# A minibinder on peptide deformylase

The binder covers a pocket of peptide deformylase from the Parcubacteria group, together with the neighboring patch of charged and nonpolar residues. All structures and outcomes here are computed, and none has been tested in the laboratory.

Target sequence: MTTLQTIQEPNYPLRDRSLSVKPKNDNFLYLKDLCDTMRDTMRFLDGIGIAAPQIGESKRIFLIETSLFPDIAIPSDVFINPKILKRSFKQTSGEEGCLSVKGMYGTVKRAKTVTLEAYDINGEKFKLKASDLLARVFQHETDHLEGILYIDKALPSSLHIYIKSEEYDK

Starting binder: MKRRLSPDARAFLRSAERRFDVSLIPEDSSQEEALEAMTRAFGNSPSPEARRLLRLFRSYIENGNVFRF

This is the structural model for those sequences.
Amino acid sequence: MTTLQTIQEPNYPLRDRSLSVKPKNDNFLYLKDLCDTMRDTMRFLDGIGIAAPQIGESKRIFLIETSLFPDIAIPSDVFINPKILKRSFKQTSGEEGCLSVKGMYGTVKRAKTVTLEAYDINGEKFKLKASDLLARVFQHETDHLEGILYIDKALPSSLHIYIKSEEYDK
Amino acid sequence: MKRRLSPDARAFLRSAERRFDVSLIPEDSSQEEALEAMTRAFGNSPSPEARRLLRLFRSYIENGNVFRF
């Protein structure tokens, strides 16, 4: 397995709006390879989500580490052309970090509950209502597809650096 | 002395307990105690998923009680 890294802010294409994946796509083998690469990268970096722009692909795709959510029937770990259909008015604050903003963390307010619609790798549509951490992850990953990073939404006073000594390069 | 489990960490560990039918956290477990329990239960597990869950919990603690999105 090839070790992968994510593109770091402020580098292209993190700030671009990602392009829709077409439903009739002759590039199935390419999309599968892309999703497998994203999954391997997410897992190598101990992430719980990853969006395609973070590996240099401006496509509307994200993945979730679904093993964290055993009480939720999640049809796929691949989310193609995701759309948040509904957000609760009620919000929660939570700590967020990002594979593309290494060592930075902050507190972000997100809707407590969302309803998300997406397509899986086989082009089948599904809808999922999510709360709390899963809702937070869905909103975070969806923002990536709009070129929005959590640092744009974090409470400014909450932004801080937390770097393990082994990860600090000088 | 010992750091408390956050609500997110507790939910994560309960998820692991359910998935693998194991006991990891009694009431009042510290983060250190939970990590020791996860390491004993999953550190040499033949299950890649179990080893991945241990890695994610360790990473969560090492990053100051936050997941990397």

The binder's C-terminal tail enters a pocket lined by target I48, G97, V137 and H140. Its helix 3 crosses target D46, E65 and L68, and its helix 1 lies beside target P70 and D71. Each round mutates the best design so far and is judged against it.

## The rim and the pocket

Round 1 introduces R18Y in helix 1, and the design ranks worse. The arginine forms a salt bridge with target D71, whereas tyrosine rests against target P70. Nonpolar contact seems a poor exchange for the charge pair.

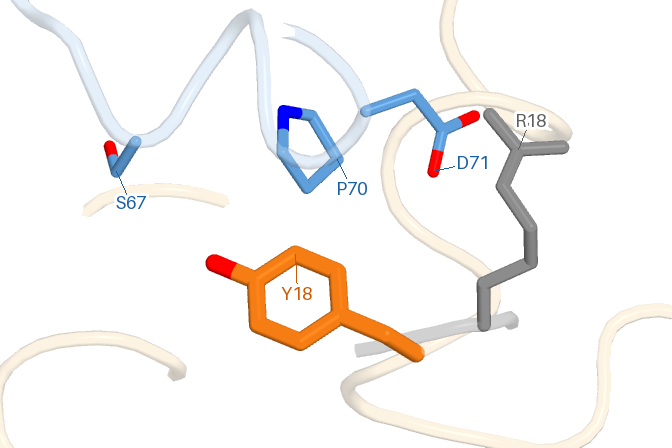
R18Y near target S67, P70 and D71, with the old side chain gray, the new one orange and target residues blue. Each close-up shows one of several predicted models, with close polar atoms joined by dashes; the discussion ignores those that don't recur across predictions.

In round 2, S15A/R19K/F69G leaves predicted binding about unchanged and is not kept. Both helix 1 positions still touch target P70. Glycine gives up the phenylalanine's pocket contacts, but its backbone keeps hydrogen bonds to target G97 and L99 and adds one to target Q54. The backbone may supply much of the tail's grip.

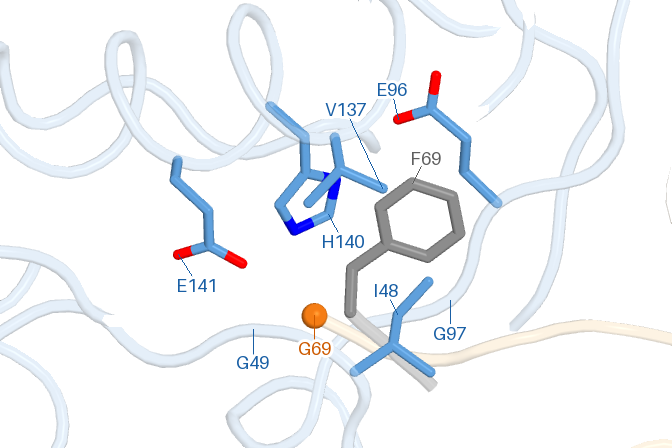
F69G among target I48, G97, V137 and H140.

Round 3 tries R19L/R52E, which scores far below the starting design. Leucine retains the contact with target P70. In helix 3, however, a salt bridge to target E65 becomes a meeting of two negative charges, the likelier cause.

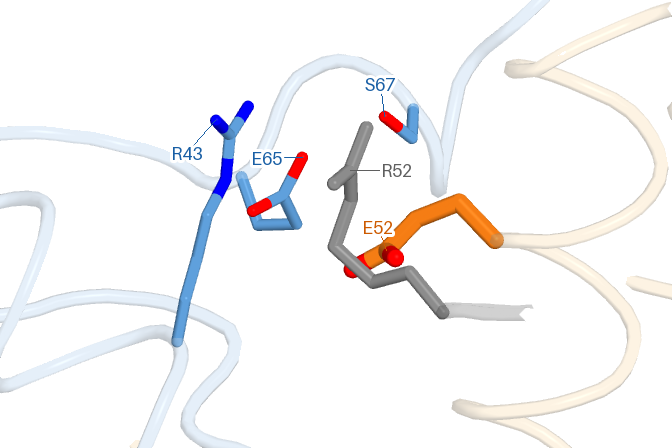
R52E beside target R43, E65 and S67.

## The C-terminal tail

S15A/R68Y, in round 4, is favored by the calculation and becomes the best design so far. Alanine still touches target P70. Tyrosine drops the arginine's hydrogen bond to the target L45 backbone, but spreads over target G97, C98, L99 and Y105, hydrogen-bonding to the last. This broader contact may help, though the mutations are not tested separately.

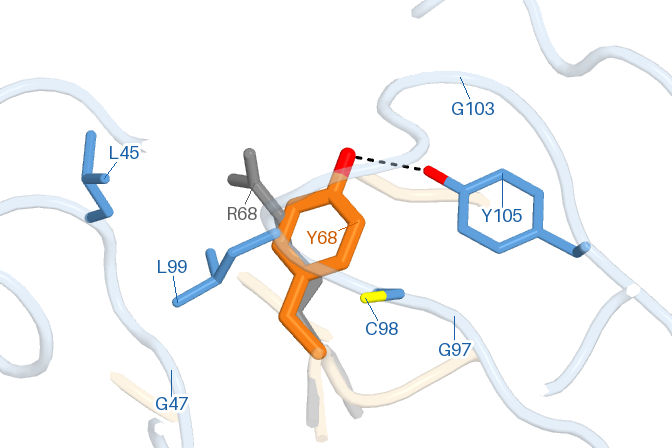
R68Y with target L45, G97, C98, L99 and Y105.

With R18N/L56S/F69R in round 5, the design ranks far worse. The model cannot place the binder reliably, so the new contacts are unknown. The mutations remove the charge paired with target D71, shrink a leucine lying on target L68, and charge a residue that occupied a partly nonpolar pocket. Any could contribute.

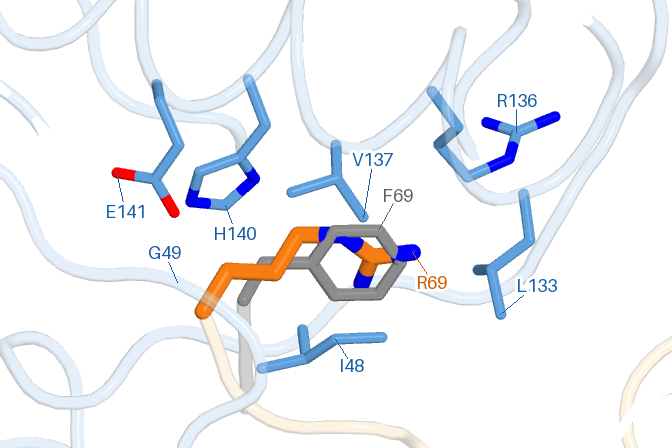
F69R with target I48, L133, R136 and H140.

Round 6 brings D8H/R55H/F69Y, and predicted binding is reduced. H8 leans on target L133, while Y69 stays in the pocket but loses touch with that leucine. H55 replaces the salt bridge to target D46 with a hydrogen bond, plausibly a weaker match for an acid.

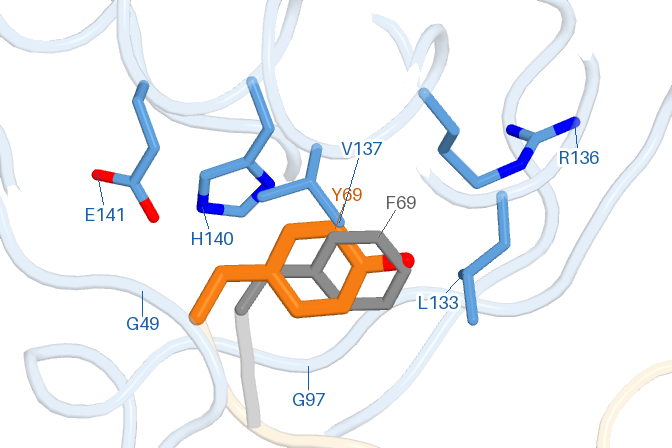
F69Y with target G97, R136, V137 and H140.

Round 7, R3N/Y68R/F69M, ranks better and is carried forward. Position 3 has no lasting target contact either way. The restored R68 again bonds to the target L45 backbone. Methionine keeps most of the phenylalanine's neighbors, and its backbone bonds to target L99 as well as G97. Its flexibility may suit the pocket, but the gain belongs to the whole set.

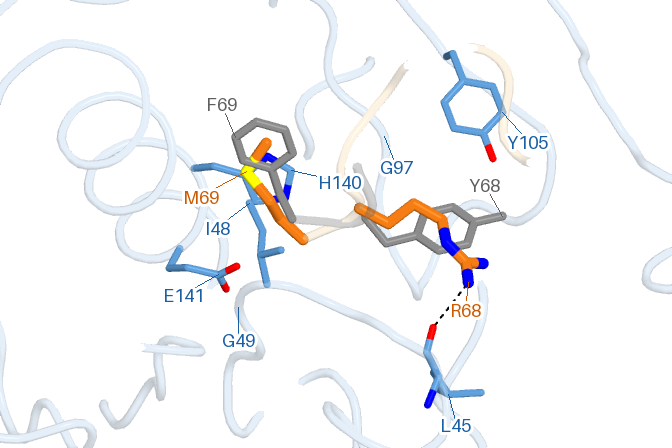
F69M and Y68R with target L45, I48, Y105 and H140.

In round 8, I61V/E62D/V66T scores about level and is set aside. V61 only grazes target Y162. Aspartate preserves the salt bridge with target K164, and threonine, shaped much like valine, keeps the contacts with target E95, E96 and Y105.

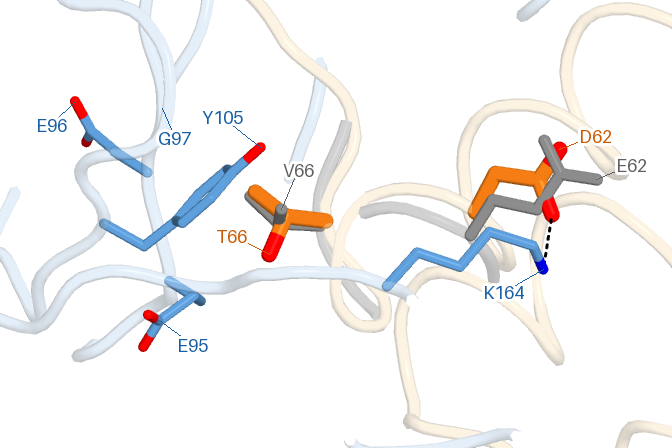
V66T and E62D near target E95, E96, Y105 and K164.

R18H/E49L/M69L is strongly disfavored in round 9. Histidine loses the salt bridge to target D71, while L49 still meets target S67. The branched L69 loses contact with target V137 and the backbone bond to target L99. Both rim and pocket may be paying a cost.

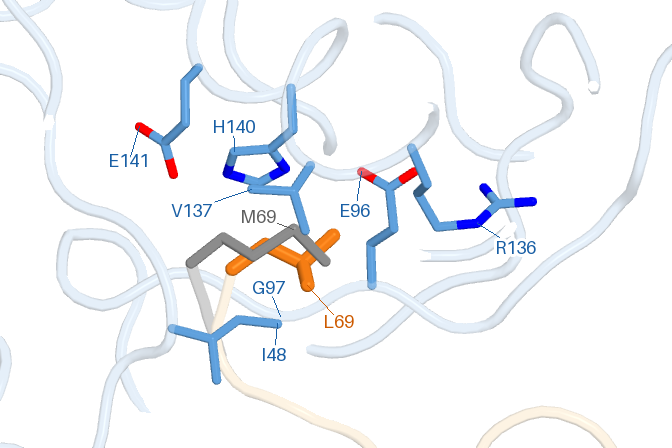
M69L among target I48, G97, V137 and H140.

## The faces of helices 1 and 3

Round 10 combines D8S/F12V/E62D, which improves predicted binding and becomes the best design so far. Serine only brushes target L133, valine maintains the contact with target L68, and aspartate loses the salt bridge to target K164. These contacts do not explain the gain.

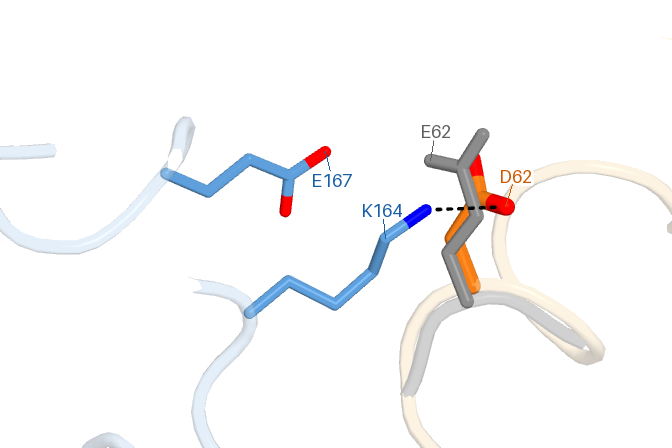
E62D near target K164 and E167.

In round 11, R19Y/N63F/M69S ranks far worse. Y19 leaves target P70, and F63 lies against target Y105 without the asparagine's hydrogen bond. Serine hydrogen-bonds to target G49 and E141 but abandons target I48 and V137. Since glycine was tolerated here in round 2, lost bulk alone is an unconvincing explanation.

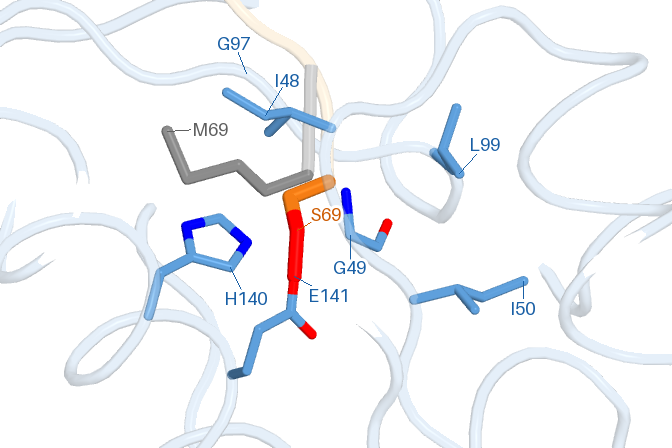
M69S with target I48, G49, H140 and E141.

L56Y/S59R/D62P, in round 12, scores far below the best design so far. Y56 adds hydrogen bonds to target G47 and E65, R59 forms a salt bridge with target D46, and P62 is barely within reach of target K164. Despite the added bonds, the larger side chains may crowd the interface, and proline may distort helix 3.

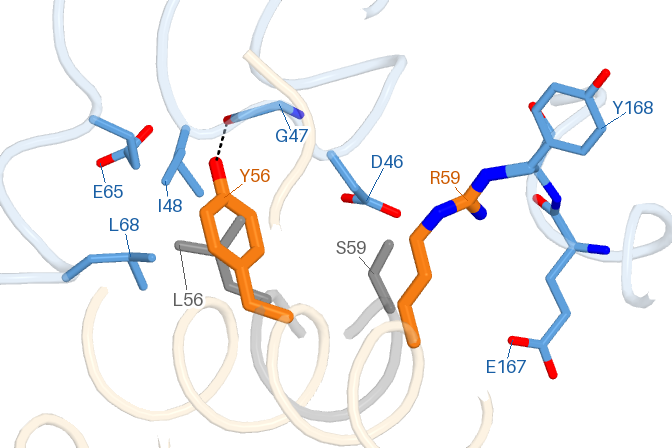
L56Y and S59R with target D46, G47, E65 and L68.

Round 13 tests R18A/S59R/G64S, and predicted binding falls sharply. Alanine cannot pair with target D71, and R59 touches target D46 without a salt bridge. The slight contact at loop position 64 shifts from target Y162 to Y105. The lost charge pair is a plausible cause, although S59R is shared with round 12.

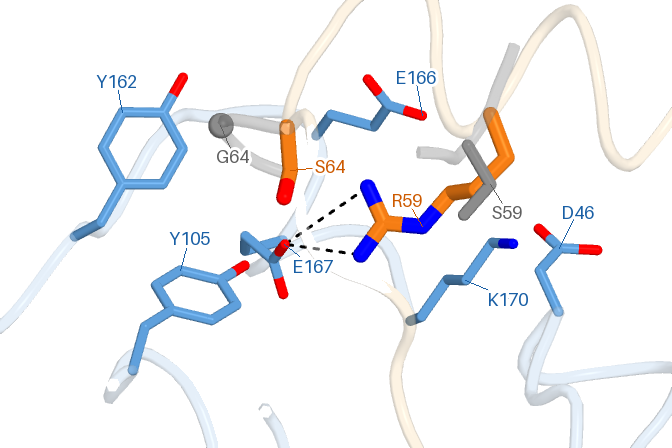
S59R and G64S near target D46, Y105 and Y162.

The calculation strongly disfavors V12A/A15Y/R52H in round 14. Alanine nearly loses target L68, tyrosine keeps target P70 but not D71, and histidine keeps target R43 and E65 but not S67. Both helices seem to fit less closely, with no single mutation clearly responsible.

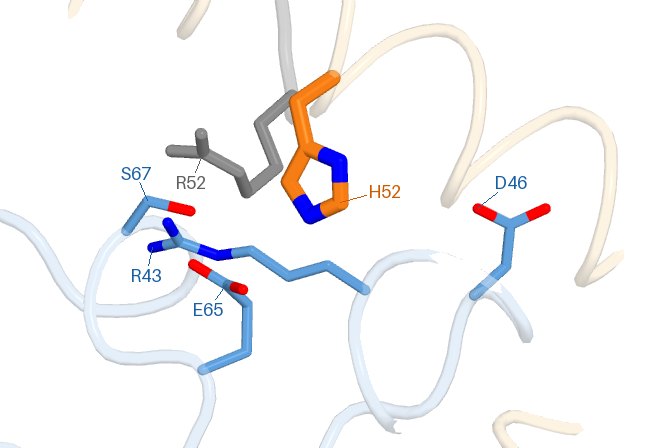
R52H beside target R43, D46, E65 and S67.

## The edges of the interface

Round 15 makes the single mutation A11E in helix 1, which scores above the best design so far and replaces it. The alanine has no persistent contact, but glutamate hydrogen-bonds to the target L133 backbone. Elsewhere, the backbones of binder D62 and N63 gain bonds to target Y162 and Y105. These gains apparently outweigh the like charge of nearby target D132.

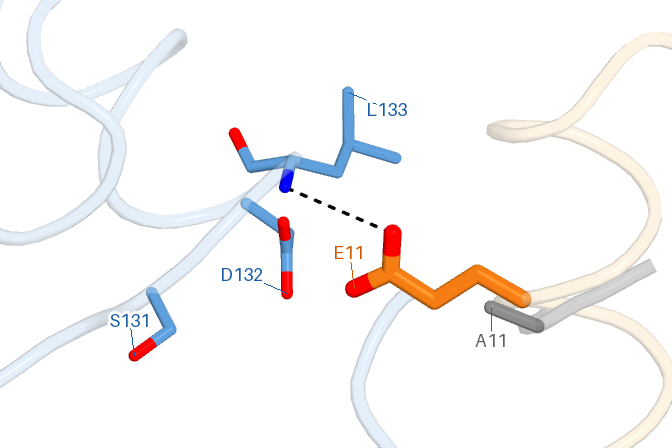
A11E next to target S131, D132 and L133.

A9G/S23T/M38V ranks far worse in round 16. None of these positions holds a steady target contact before or after, although the backbone bonds to target Y162 and Y105 disappear. Glycine may loosen helix 1, an effect the contacts cannot establish.

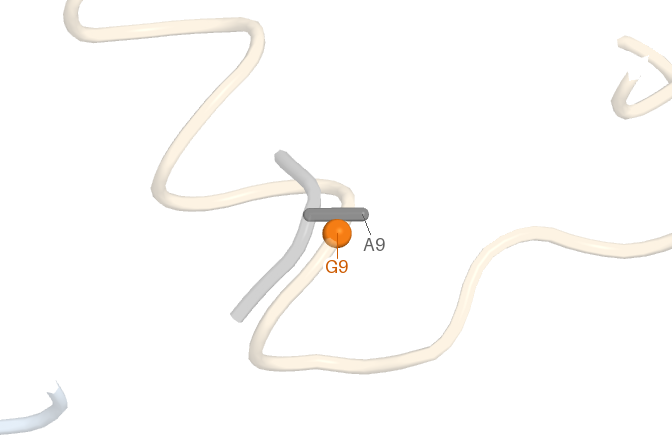
A9G, with no target residue close enough to be drawn.

In round 17, E32P/M38V/I61V leaves predicted binding essentially unchanged and is not adopted. The two helix 2 positions stay off the interface, and V61 skims target Y162 as isoleucine did. The same backbone bonds vanish as in round 16, so their loss probably does not explain that round's drop.

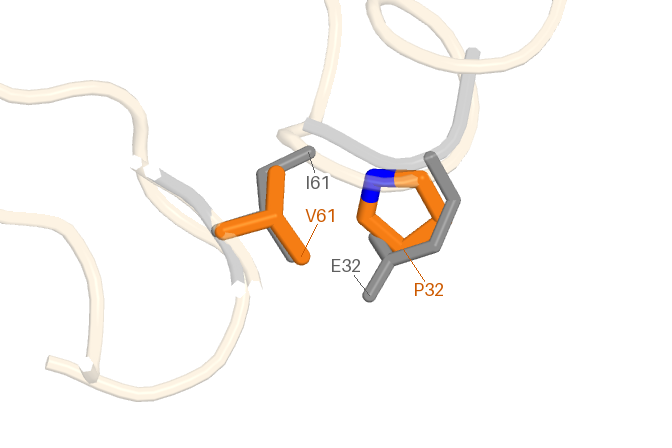
I61V and E32P, with no target residue close enough to be drawn.

Round 18, S23T/L53I, ranks about the same and is also left behind. Loop position 23 remains clear of the target, while position 53 trades target L68 for S67 and P70, apparently an even exchange. With S23T and M38V each tolerated in another combination, suspicion for round 16 falls on A9G.

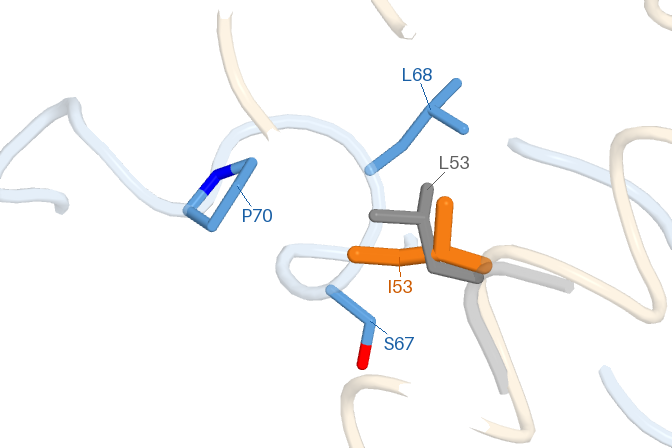
L53I with target S67, L68 and P70.

E11L, in round 19, is strongly disfavored. Leucine touches target L68 but cannot make the glutamate's hydrogen bond to target L133, and binder R52 loses contact with target E65 and S67. The lost bond and a shift in the helices plausibly cost more than escaping the charge of target D132 saves.

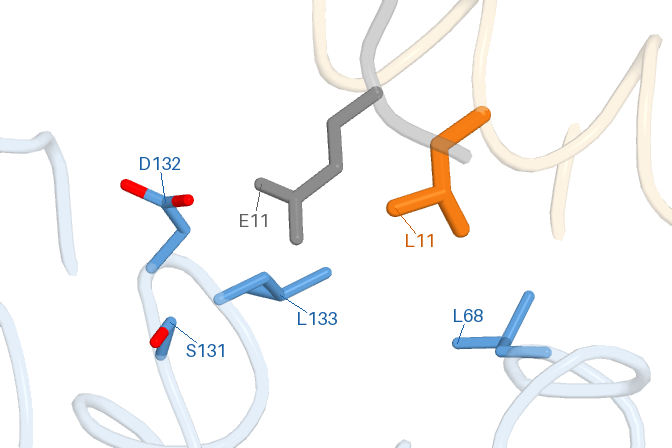
E11L near target L68, D132 and L133.

## What the target wants

The overall best is the round 15 design, R3N/D8S/A11E/F12V/S15A/E62D/F69M relative to the start. It ranks far better than the starting binder, and its interface is predicted with confidence.

Final binder: MKNRLSPSAREVLRAAERRFDVSLIPEDSSQEEALEAMTRAFGNSPSPEARRLLRLFRSYIDNGNVFRM

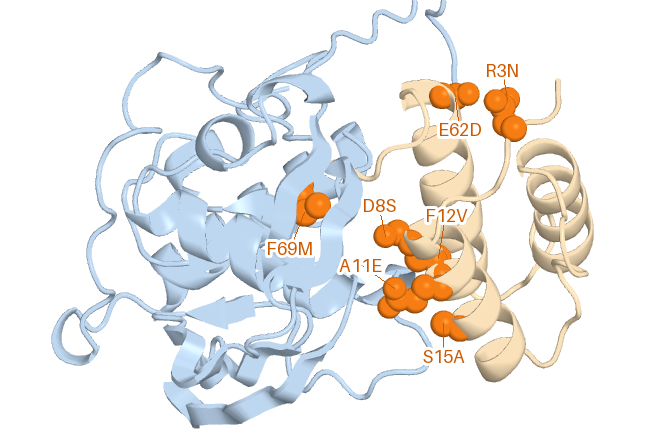
The final complex, with the target pale blue, the binder pale orange and side chains that differ from the start as orange spheres.

The predictions favor a tail whose backbone hydrogen-bonds to target I48, G97 and L99. Methionine at binder position 69 occupies the pocket in the best design, though phenylalanine and even glycine are accommodated. Designs with arginine, tyrosine, leucine or serine there rank worse, always alongside other mutations. Position 68 accepts arginine or tyrosine.

On helix 1, the clearest predicted preferences, each shown by single mutations, are glutamate at position 11 for the target L133 backbone and arginine at 18 for target D71. On helix 3, the calculations favor keeping R52 and R55 over the acidic patch of target D46 and E65, and L56 against target L68.

Going by these predictions, the changes to avoid are removing those arginines, placing an acid at position 52 or leucine at 11, and, less certainly, adding bulk at 15, 56 or 59 or putting glycine or proline into the contact helices.